# Designing a minibinder against a Pseudomonas needle protein co-chaperone

A helix-borne tyrosine, offering both an aromatic face and a hydroxyl, is the most distinctive residue of this site. It belongs to the target, a Pseudomonas EscE/YscE/SsaE family co-chaperone of the type III secretion needle protein. Nothing here was measured: every structure and outcome is a computed prediction.

Target sequence: MPIDAITAMAHARANLRHISEAKDSSQLNRLKTGAIGYNQSLLLSGAINQDQLSELSSELEAACQSWIALHP

Starting binder, 89 residues: SLEEAKKYFRKFQKILADDKELAKLLIEAVENMDDEKEAARLVDELVKKLKKEARKRGISEKGIKIMERVGRKYIDGVLLVFAEYVLSQ

Modelled complex:
């Protein structure tokens, strides 16, 4: 049985908080790739559905854009 | 396809939940993710043994290749989700 969606979404969102802590663009890209992989794996496991994956993807992109804006 | 990837992902989750040795290797790999050399060693051992067990259970080479592709692309995410699943059982 997959873990419940509330727990899964909370774990995925914890990854997003790490984005703001990236020291450079190389680390940002590694954290982004890791978050993409984790979110995709949640979908494959059945813990989240496609709508939830889309929501996480939008949040991830927003977090990355915020970082880029703050680190010229 | 997405449905095939989900099917095989869940089959591998079941293998990991059923096999204590594989589950231990999985947890060790996750615990050592910050040590690149040790993580790589543990992941290589896990992948080898997981494929052997999958073949023993009749999982097709197609299914094994699908999971190899998923793992190659998303390895850290796959390990974490598998570990969370195993620990929740």
């Amino acid at each position: 049985m997959p873990i419940d969606a509330i727990t899964a979404m909370a774990h995925a969102r914890a990854n997003l908080r790490h984005i703001s802590e990236a020291k450079d663009s190389s680390q940002l890209n590694r954290l982004k790739t890791g978050a993409i992989g984790y979110n995709q794996s949640l979908l494959l496991s059945g813990a989240i559905n496609q709508d939830q994956l889309s929501e996480l993807s939008s949040e991830l992109e927003a977090a990355c854009q915020s970082w880029i804006a703050l680190h010229p | 396809s997405l449905e095939e990837a989900k099917k095989y992902f869940r089959k591998f989750q079941k293998i990991l939940a059923d096999d204590k040795e594989l589950a231990k290797l999985l947890i060790e790999a996750v615990e050592n993710m910050d040590d690149e050399k040790e993580a790589a060693r543990l992941v290589d051992e896990l992948v080898k043994k997981l494929k052997k067990e999958a073949r023993k259970r009749g999982i097709s080479e197609k299914g094994i290749k699908i999971m190899e592709r998923v793992g190659r692309k998303y390895i850290d995410g796959v390990l974490l989700v598998f570990a969370e699943y195993v620990l929740s059982q």

In the starting model, binder Leu80, Val81 and Glu84 gathered around that tyrosine, Tyr38. The binder's first helix lay against target Leu43, Leu44 and Ser45, and its tail met the target's N-terminus. Each mutant was built on the best design so far, and all mutations were in the binder.

## The loop tyrosine and the flanking helices

Flagging tyrosine 74 to leucine with leucine 80 to threonine: probably much looser than the starting design. Binder Tyr74 had rested against target Gly37 and Gln40, and Leu80 against target Tyr38. The mutant could not be placed reliably. Glycine leaves room for a ring to lie close to a helix, and leucine may have filled that space poorly, though the shorter threonine could also have been responsible.

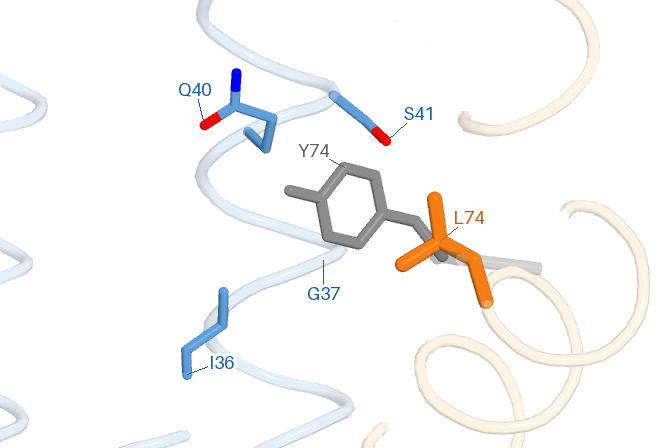
Tyrosine 74 to leucine near target Gly37 and Gln40, with the old side chain gray, the new one orange and target residues blue. Each close-up shows one of several predicted models, with close polar atoms joined by dashes; the discussion ignores those that don't recur across predictions.

The way I see it, phenylalanine 9 to leucine, tyrosine 74 to isoleucine and glutamine 89 to aspartate were together a large predicted loss. Binder Phe9 had covered target Ser41, Leu44 and Ser45, while Gln89 hydrogen-bonded to the backbone of target Met1. No dependable complex emerged, perhaps because smaller aliphatic groups could not replace the broad faces of the rings.

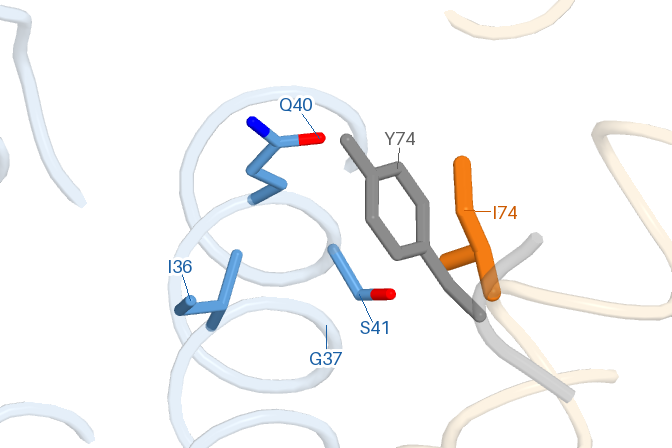
Tyrosine 74 to isoleucine beside target Ile36, Gly37, Gln40 and Ser41.

Flag on phenylalanine 9 to arginine, tyrosine 74 to aspartate and tyrosine 85 to phenylalanine: a possible steep affinity loss. Charges replaced rings that had lain on uncharged target surface. Binder Tyr85, which sat against target Met1 and Pro2 and hydrogen-bonded to the Met1 backbone, also lost its hydroxyl. With the binding mode unresolved, I could not separate these effects.

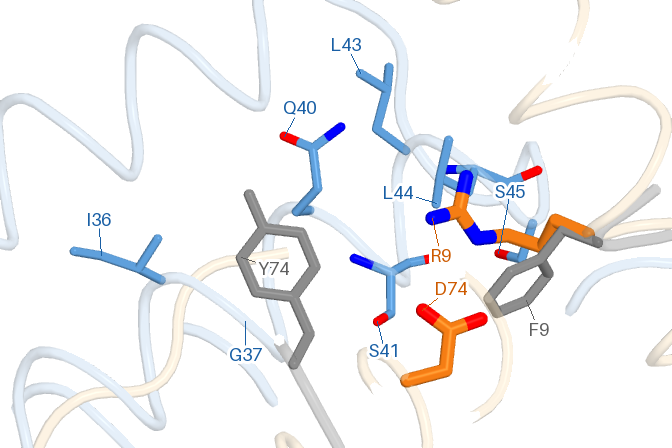
Tyrosine 74 to aspartate and phenylalanine 9 to arginine, overlaid on the earlier pose near target Gly37, Gln40, Ser41 and Leu44.

## Around target His11 and the N-terminus

Compared with the starting design, the mutant carrying leucine 2 to glutamate, alanine 40 to valine and glutamate 84 to serine showed far lower predicted affinity. Binder Glu84 had hydrogen-bonded to target His11 and Tyr38, a span serine is probably too short to cover. Binder Leu2 had touched target Leu43, whereas Ala40 had no steady target contact. The new placement was uncertain.

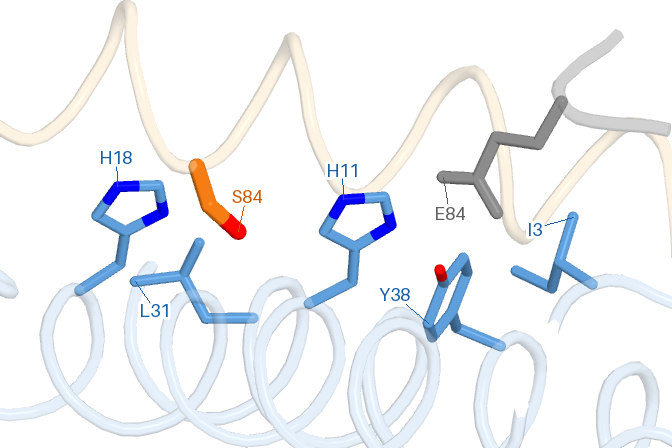
Glutamate 84 to serine, overlaid on the earlier pose near target His11 and Tyr38.

Following lysine 6 to arginine and glutamate 84 to methionine, predicted binding was sharply reduced. Binder Lys6 had leaned on target Leu43 and Leu44, and arginine kept its charge. Methionine has roughly glutamate's reach but no carboxylate to accept hydrogen bonds, so I suspected it more, although there was no trustworthy complex to check.

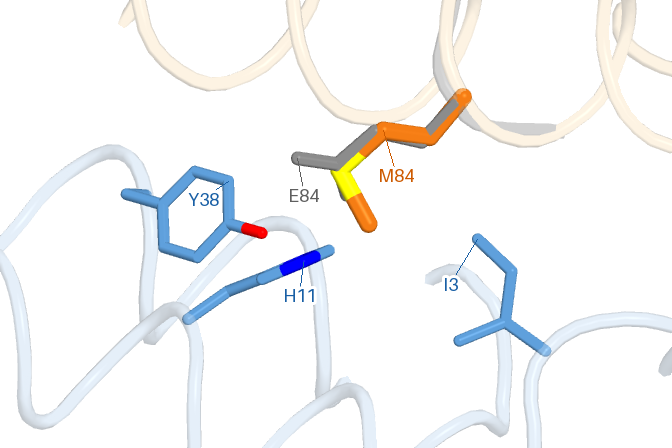
Glutamate 84 to methionine beside target Ile3, His11 and Tyr38.

Flagging phenylalanine 9 to isoleucine with tyrosine 85 to glutamate: probably much weaker than the starting design. The mutant found no settled position. Isoleucine offered less surface to target Leu44, and glutamate put a charge where a ring had met the nonpolar side chains of target Met1 and Pro2. Either could have hurt.

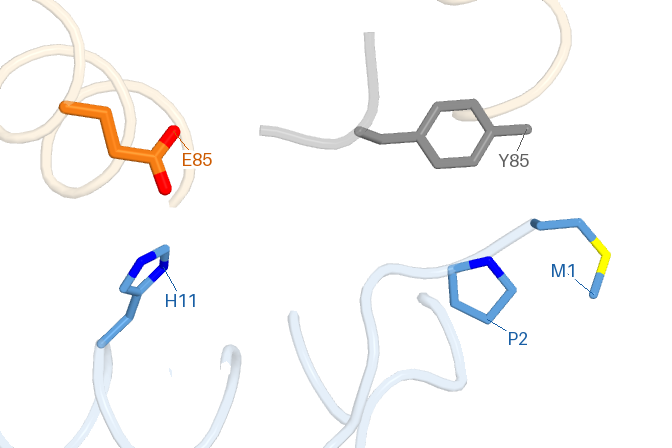
Tyrosine 85 to glutamate, overlaid on the earlier pose near target Met1 and Pro2.

## Along the target helix from Gly37 to Ser45

As I read it, alanine 5 to leucine with arginine 10 to lysine was a predicted loss for binding. Binder Leu5 pressed against target Leu44, which alanine had only grazed, but binder Val70 lost its own contact with that leucine. Lys10, like the arginine, only skimmed target Leu44, Ser45 and Gly46. The added bulk may simply have displaced an existing contact.

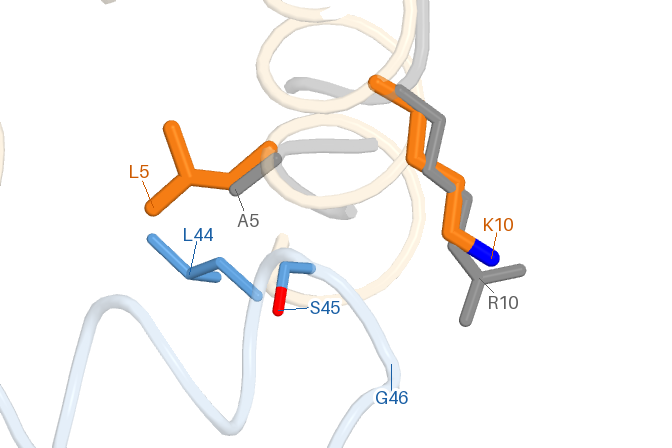
Arginine 10 to lysine and alanine 5 to leucine beside target Leu44, Ser45 and Gly46.

Flag on phenylalanine 9 to leucine with glutamate 84 to proline: a possible major drop in affinity. The ring over target Ser41, Leu44 and Ser45 was gone, as was the carboxylate serving target His11 and Tyr38. Proline may also have distorted the binder's last helix. No convincing arrangement was found.

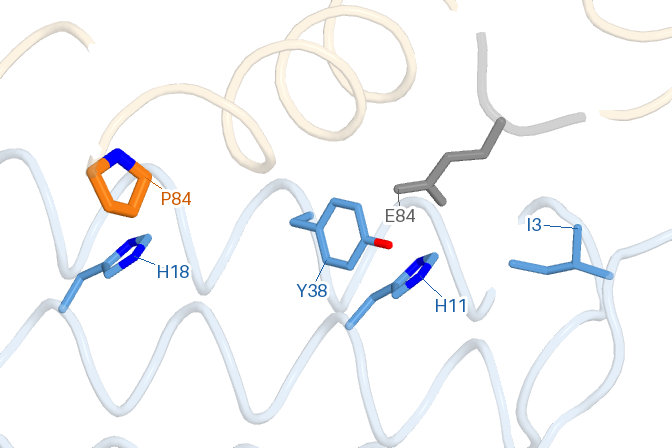
Glutamate 84 to proline, overlaid on the earlier pose near target His11 and Tyr38.

Relative to the starting design, the mutant with tyrosine 74 to asparagine and tyrosine 85 to isoleucine had lower predicted affinity. Binder Asn74 kept target Gly37 but lost Gln40, and Ile85 left target Met1 and Pro2, merely brushing Ser45. Binder Gln13 also lost its contact with target Ser45, and Val78 its backbone hydrogen bond to target Ser41, suggesting that the loosening spread beyond the mutated sites.

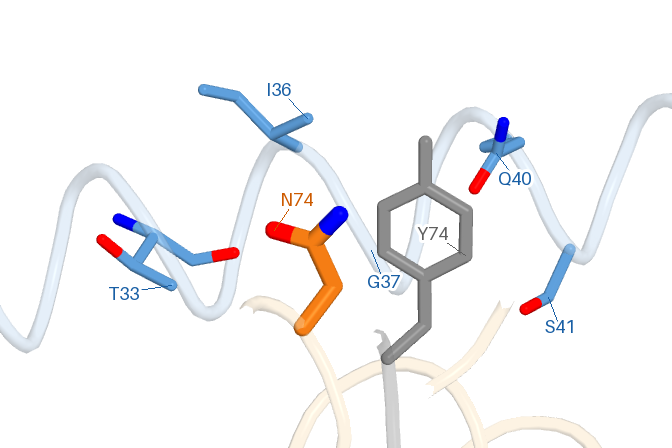
Tyrosine 74 to asparagine near target Gly37, Gln40 and Ser41.

After glutamine 13 to methionine and leucine 80 to arginine, predicted binding was greatly enhanced, and this mutant became the best design so far. Binder Met13 kept the contact with target Ser45 and added Pro2, a good nonpolar partner for a flexible, greasy side chain. Arg80 lay against target Tyr38 as leucine had, and its positive charge may have suited the aromatic ring. Neither mutation was tested alone.

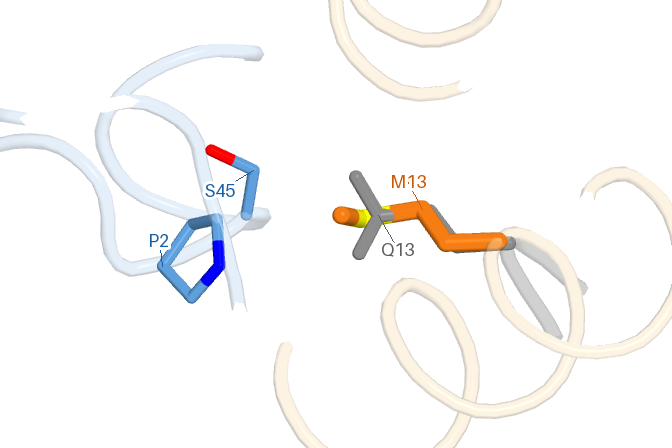
Glutamine 13 to methionine beside target Pro2 and Ser45.

## Target Tyr38 and the binder's first helix

Flagging arginine 80 to aspartate with glutamate 84 to serine: probably far looser than the best design so far. Both binder side chains had contacted target Tyr38, and the mutant could not be docked with any certainty. Leucine and arginine at position 80 had both reached the ring, which the short, negative aspartate may not have managed.

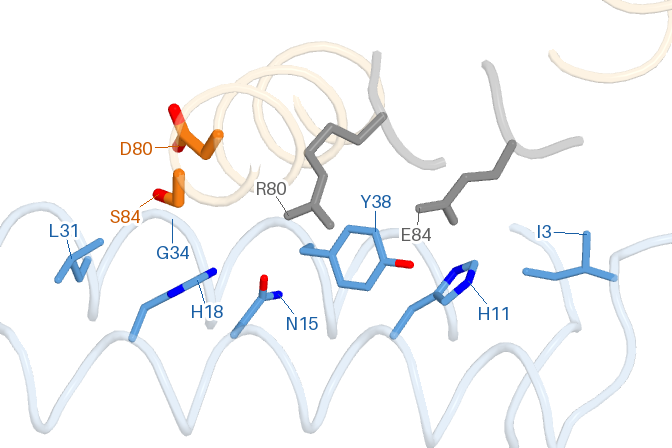
Glutamate 84 to serine and arginine 80 to aspartate, overlaid on the earlier pose near target His11 and Tyr38.

To my eye, alanine 5 to glutamate, methionine 13 to asparagine and glutamate 84 to leucine added up to a heavy predicted loss. The mutations put a charge near target Leu44, shortened the side chain reaching target Pro2, and removed the hydrogen-bond partner of target His11 and Tyr38. The resulting complex was too uncertain to show which mattered most.

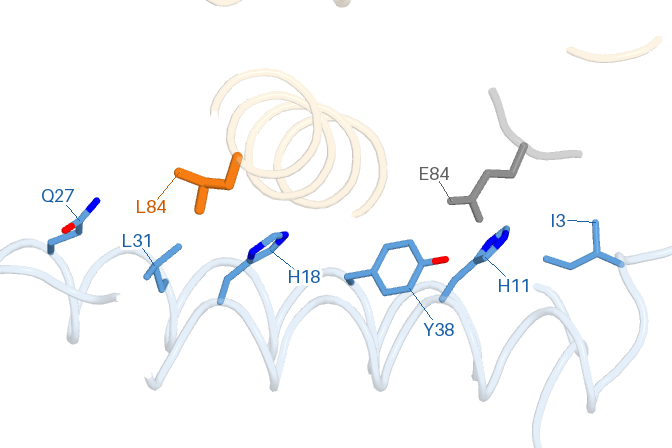
Glutamate 84 to leucine, overlaid on the earlier pose near target Ile3, His11 and Tyr38.

Flag on leucine 2 to glutamine with arginine 10 to tyrosine: a possible large affinity loss, with no reliable placement. In the best design so far, binder Leu2 only grazed target Gln40, Leu43, Leu44 and Gln50, but Arg10 hydrogen-bonded to the backbone of target Ser45. Arginine suits the exposed carbonyls at a helix end, and a stiffer tyrosine may have been unable to stand in.

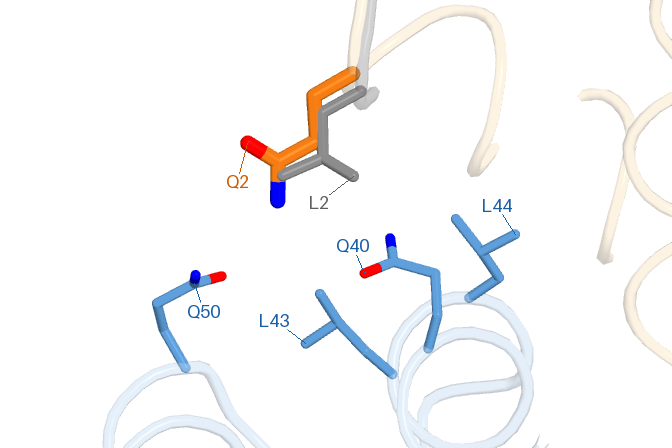
Leucine 2 to glutamine, overlaid on the earlier pose near target Gln40, Leu43, Leu44 and Gln50.

Against the best design so far, the mutant carrying alanine 5 to glutamine, valine 70 to isoleucine and isoleucine 75 to proline showed a predicted gain in affinity, and all three mutations were carried forward. Binder Ile70 kept valine's contact with target Leu44, perhaps fitting more snugly with its extra carbon. Gln5 still only brushed that leucine, and position 75 had no steady target contact before or after. Binder Arg10 gained a hydrogen bond to the Leu44 backbone, so a small shared adjustment may have helped.

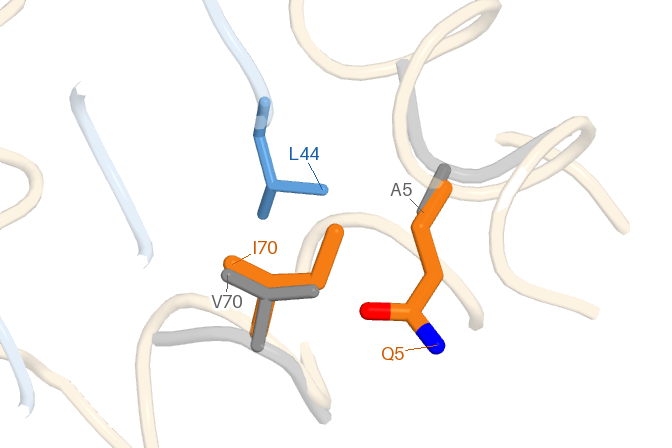
Valine 70 to isoleucine and alanine 5 to glutamine around target Leu44.

## The binder's third helix, loop and C-terminal end

Following glutamate 36 to aspartate and valine 47 to glycine, predicted binding was essentially unaltered, and the mutations were not kept. Both positions lay in the binder's third helix and had no steady contact with the target in either form, which plausibly explained the indifference.

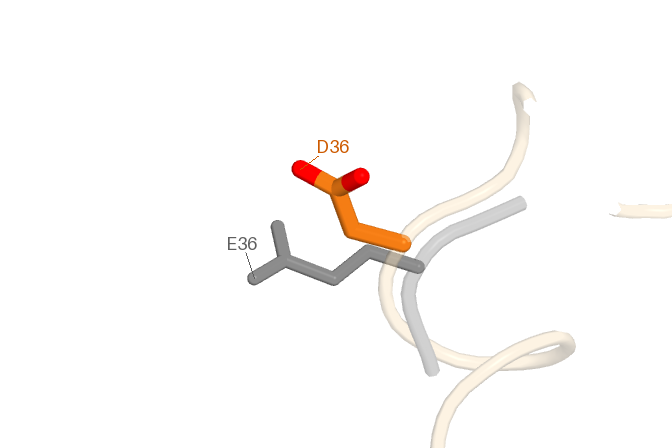
Glutamate 36 to aspartate, with no target residue close enough to draw.

Flagging tyrosine 74 to glutamine with glutamine 89 to tyrosine: probably much looser than the best design so far. Binder Gln74 kept target Gly37 and gained a hydrogen bond to Ser41, but lost Gln40. Position 89 by now only glanced off target Met1, with either side chain. The new hydrogen bond apparently did not repay the loss of the ring, though the contacts did not fully explain so large a drop.

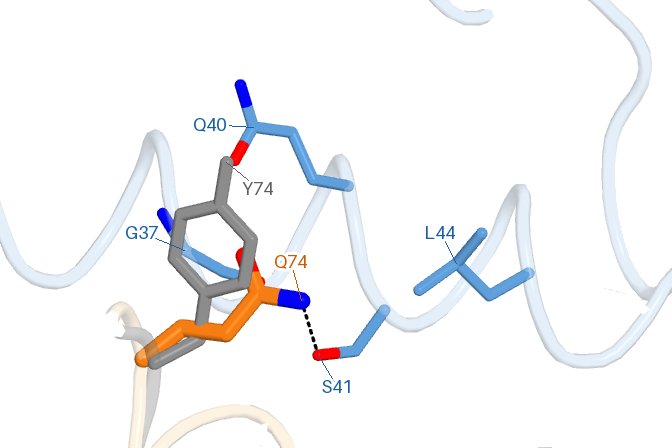
Tyrosine 74 to glutamine beside target Gly37, Gln40, Ser41 and Leu44.

The way I see it, isoleucine 70 to alanine, tyrosine 85 to arginine and glutamine 89 to methionine were a severe predicted loss. No credible complex was obtained. Alanine was probably too small to reach target Leu44, and arginine replaced the ring on target Met1 and Pro2 with a charge. Binder Gln89 had little contact to lose.

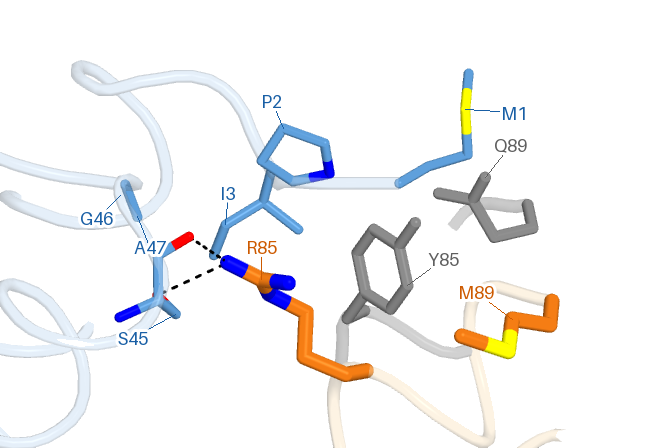
Tyrosine 85 to arginine and glutamine 89 to methionine near target Met1, Pro2 and Ile3.

Flag on arginine 10 to tryptophan, glycine 77 to threonine and glutamate 84 to leucine: a possible large loss of affinity. Binder Trp10 lost the hydrogen bond to the target Leu44 backbone and only skimmed Ser45. Leu84 traded its bonds to target His11 and Tyr38 for contact with Ile3. Thr77, where glycine had hardly met the target, lay against target Gly34, Gly37 and Tyr38 and hydrogen-bonded to the Gly37 backbone.

Meanwhile, binder Val78 lost its bond to target Ser41, Arg80 came off target Tyr38, and Tyr85 came off target Met1. Threonine may have wedged the helices apart, but the other mutations could have contributed too.

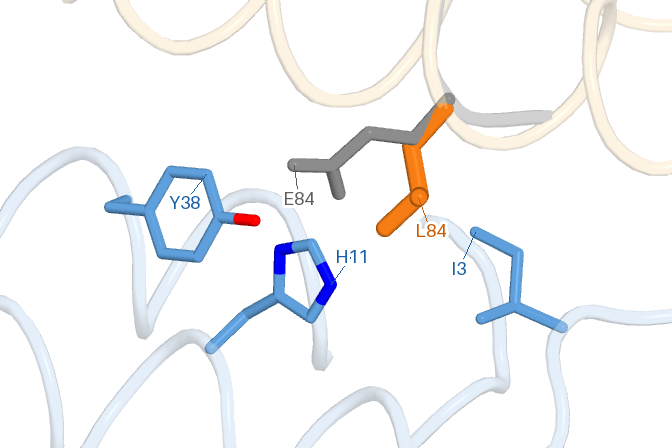
Glutamate 84 to leucine beside target Ile3, His11 and Tyr38.

## What this target wants from a binder

The best design overall combined glutamine 13 to methionine, leucine 80 to arginine, alanine 5 to glutamine, valine 70 to isoleucine and isoleucine 75 to proline. It had a confidently modelled interface and was predicted to bind far better than the starting design.

Final binder: SLEEQKKYFRKFMKILADDKELAKLLIEAVENMDDEKEAARLVDELVKKLKKEARKRGISEKGIKIMERIGRKYPDGVLRVFAEYVLSQ

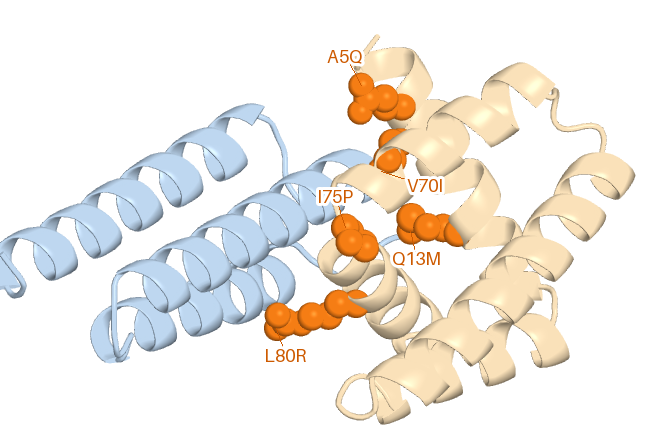
The final complex, with the target pale blue, the binder pale orange and side chains that differ from the start as orange spheres.

No mutation was tested singly, so these preferences are inferences. Around target Tyr38, the predictions favor a long side chain such as arginine at binder position 80, a compact nonpolar one like the never-varied Val81, and glutamate at 84 to bond with both Tyr38 and His11. Every mutant lacking that glutamate fared far worse.

They also favor aromatic rings in the binder: Phe9 over target Ser41, Leu44 and Ser45, Tyr74 against Gly37 and Gln40, and Tyr85 on Met1 and Pro2. Binder Met13 supplies nonpolar reach to target Pro2, while Ile70 and the stem of Lys6 cover target Leu44. Binder Arg10 bonds to the Leu44 backbone, and the backbone of binder Val78 bonds to target Ser41.

The predictions argue against shrinking or charging those rings, shortening positions 70 or 80, and replacing Arg10. Above all, they disfavor buying a new contact at the expense of existing ones, as happened in the mutants with leucine at binder position 5 or threonine at 77.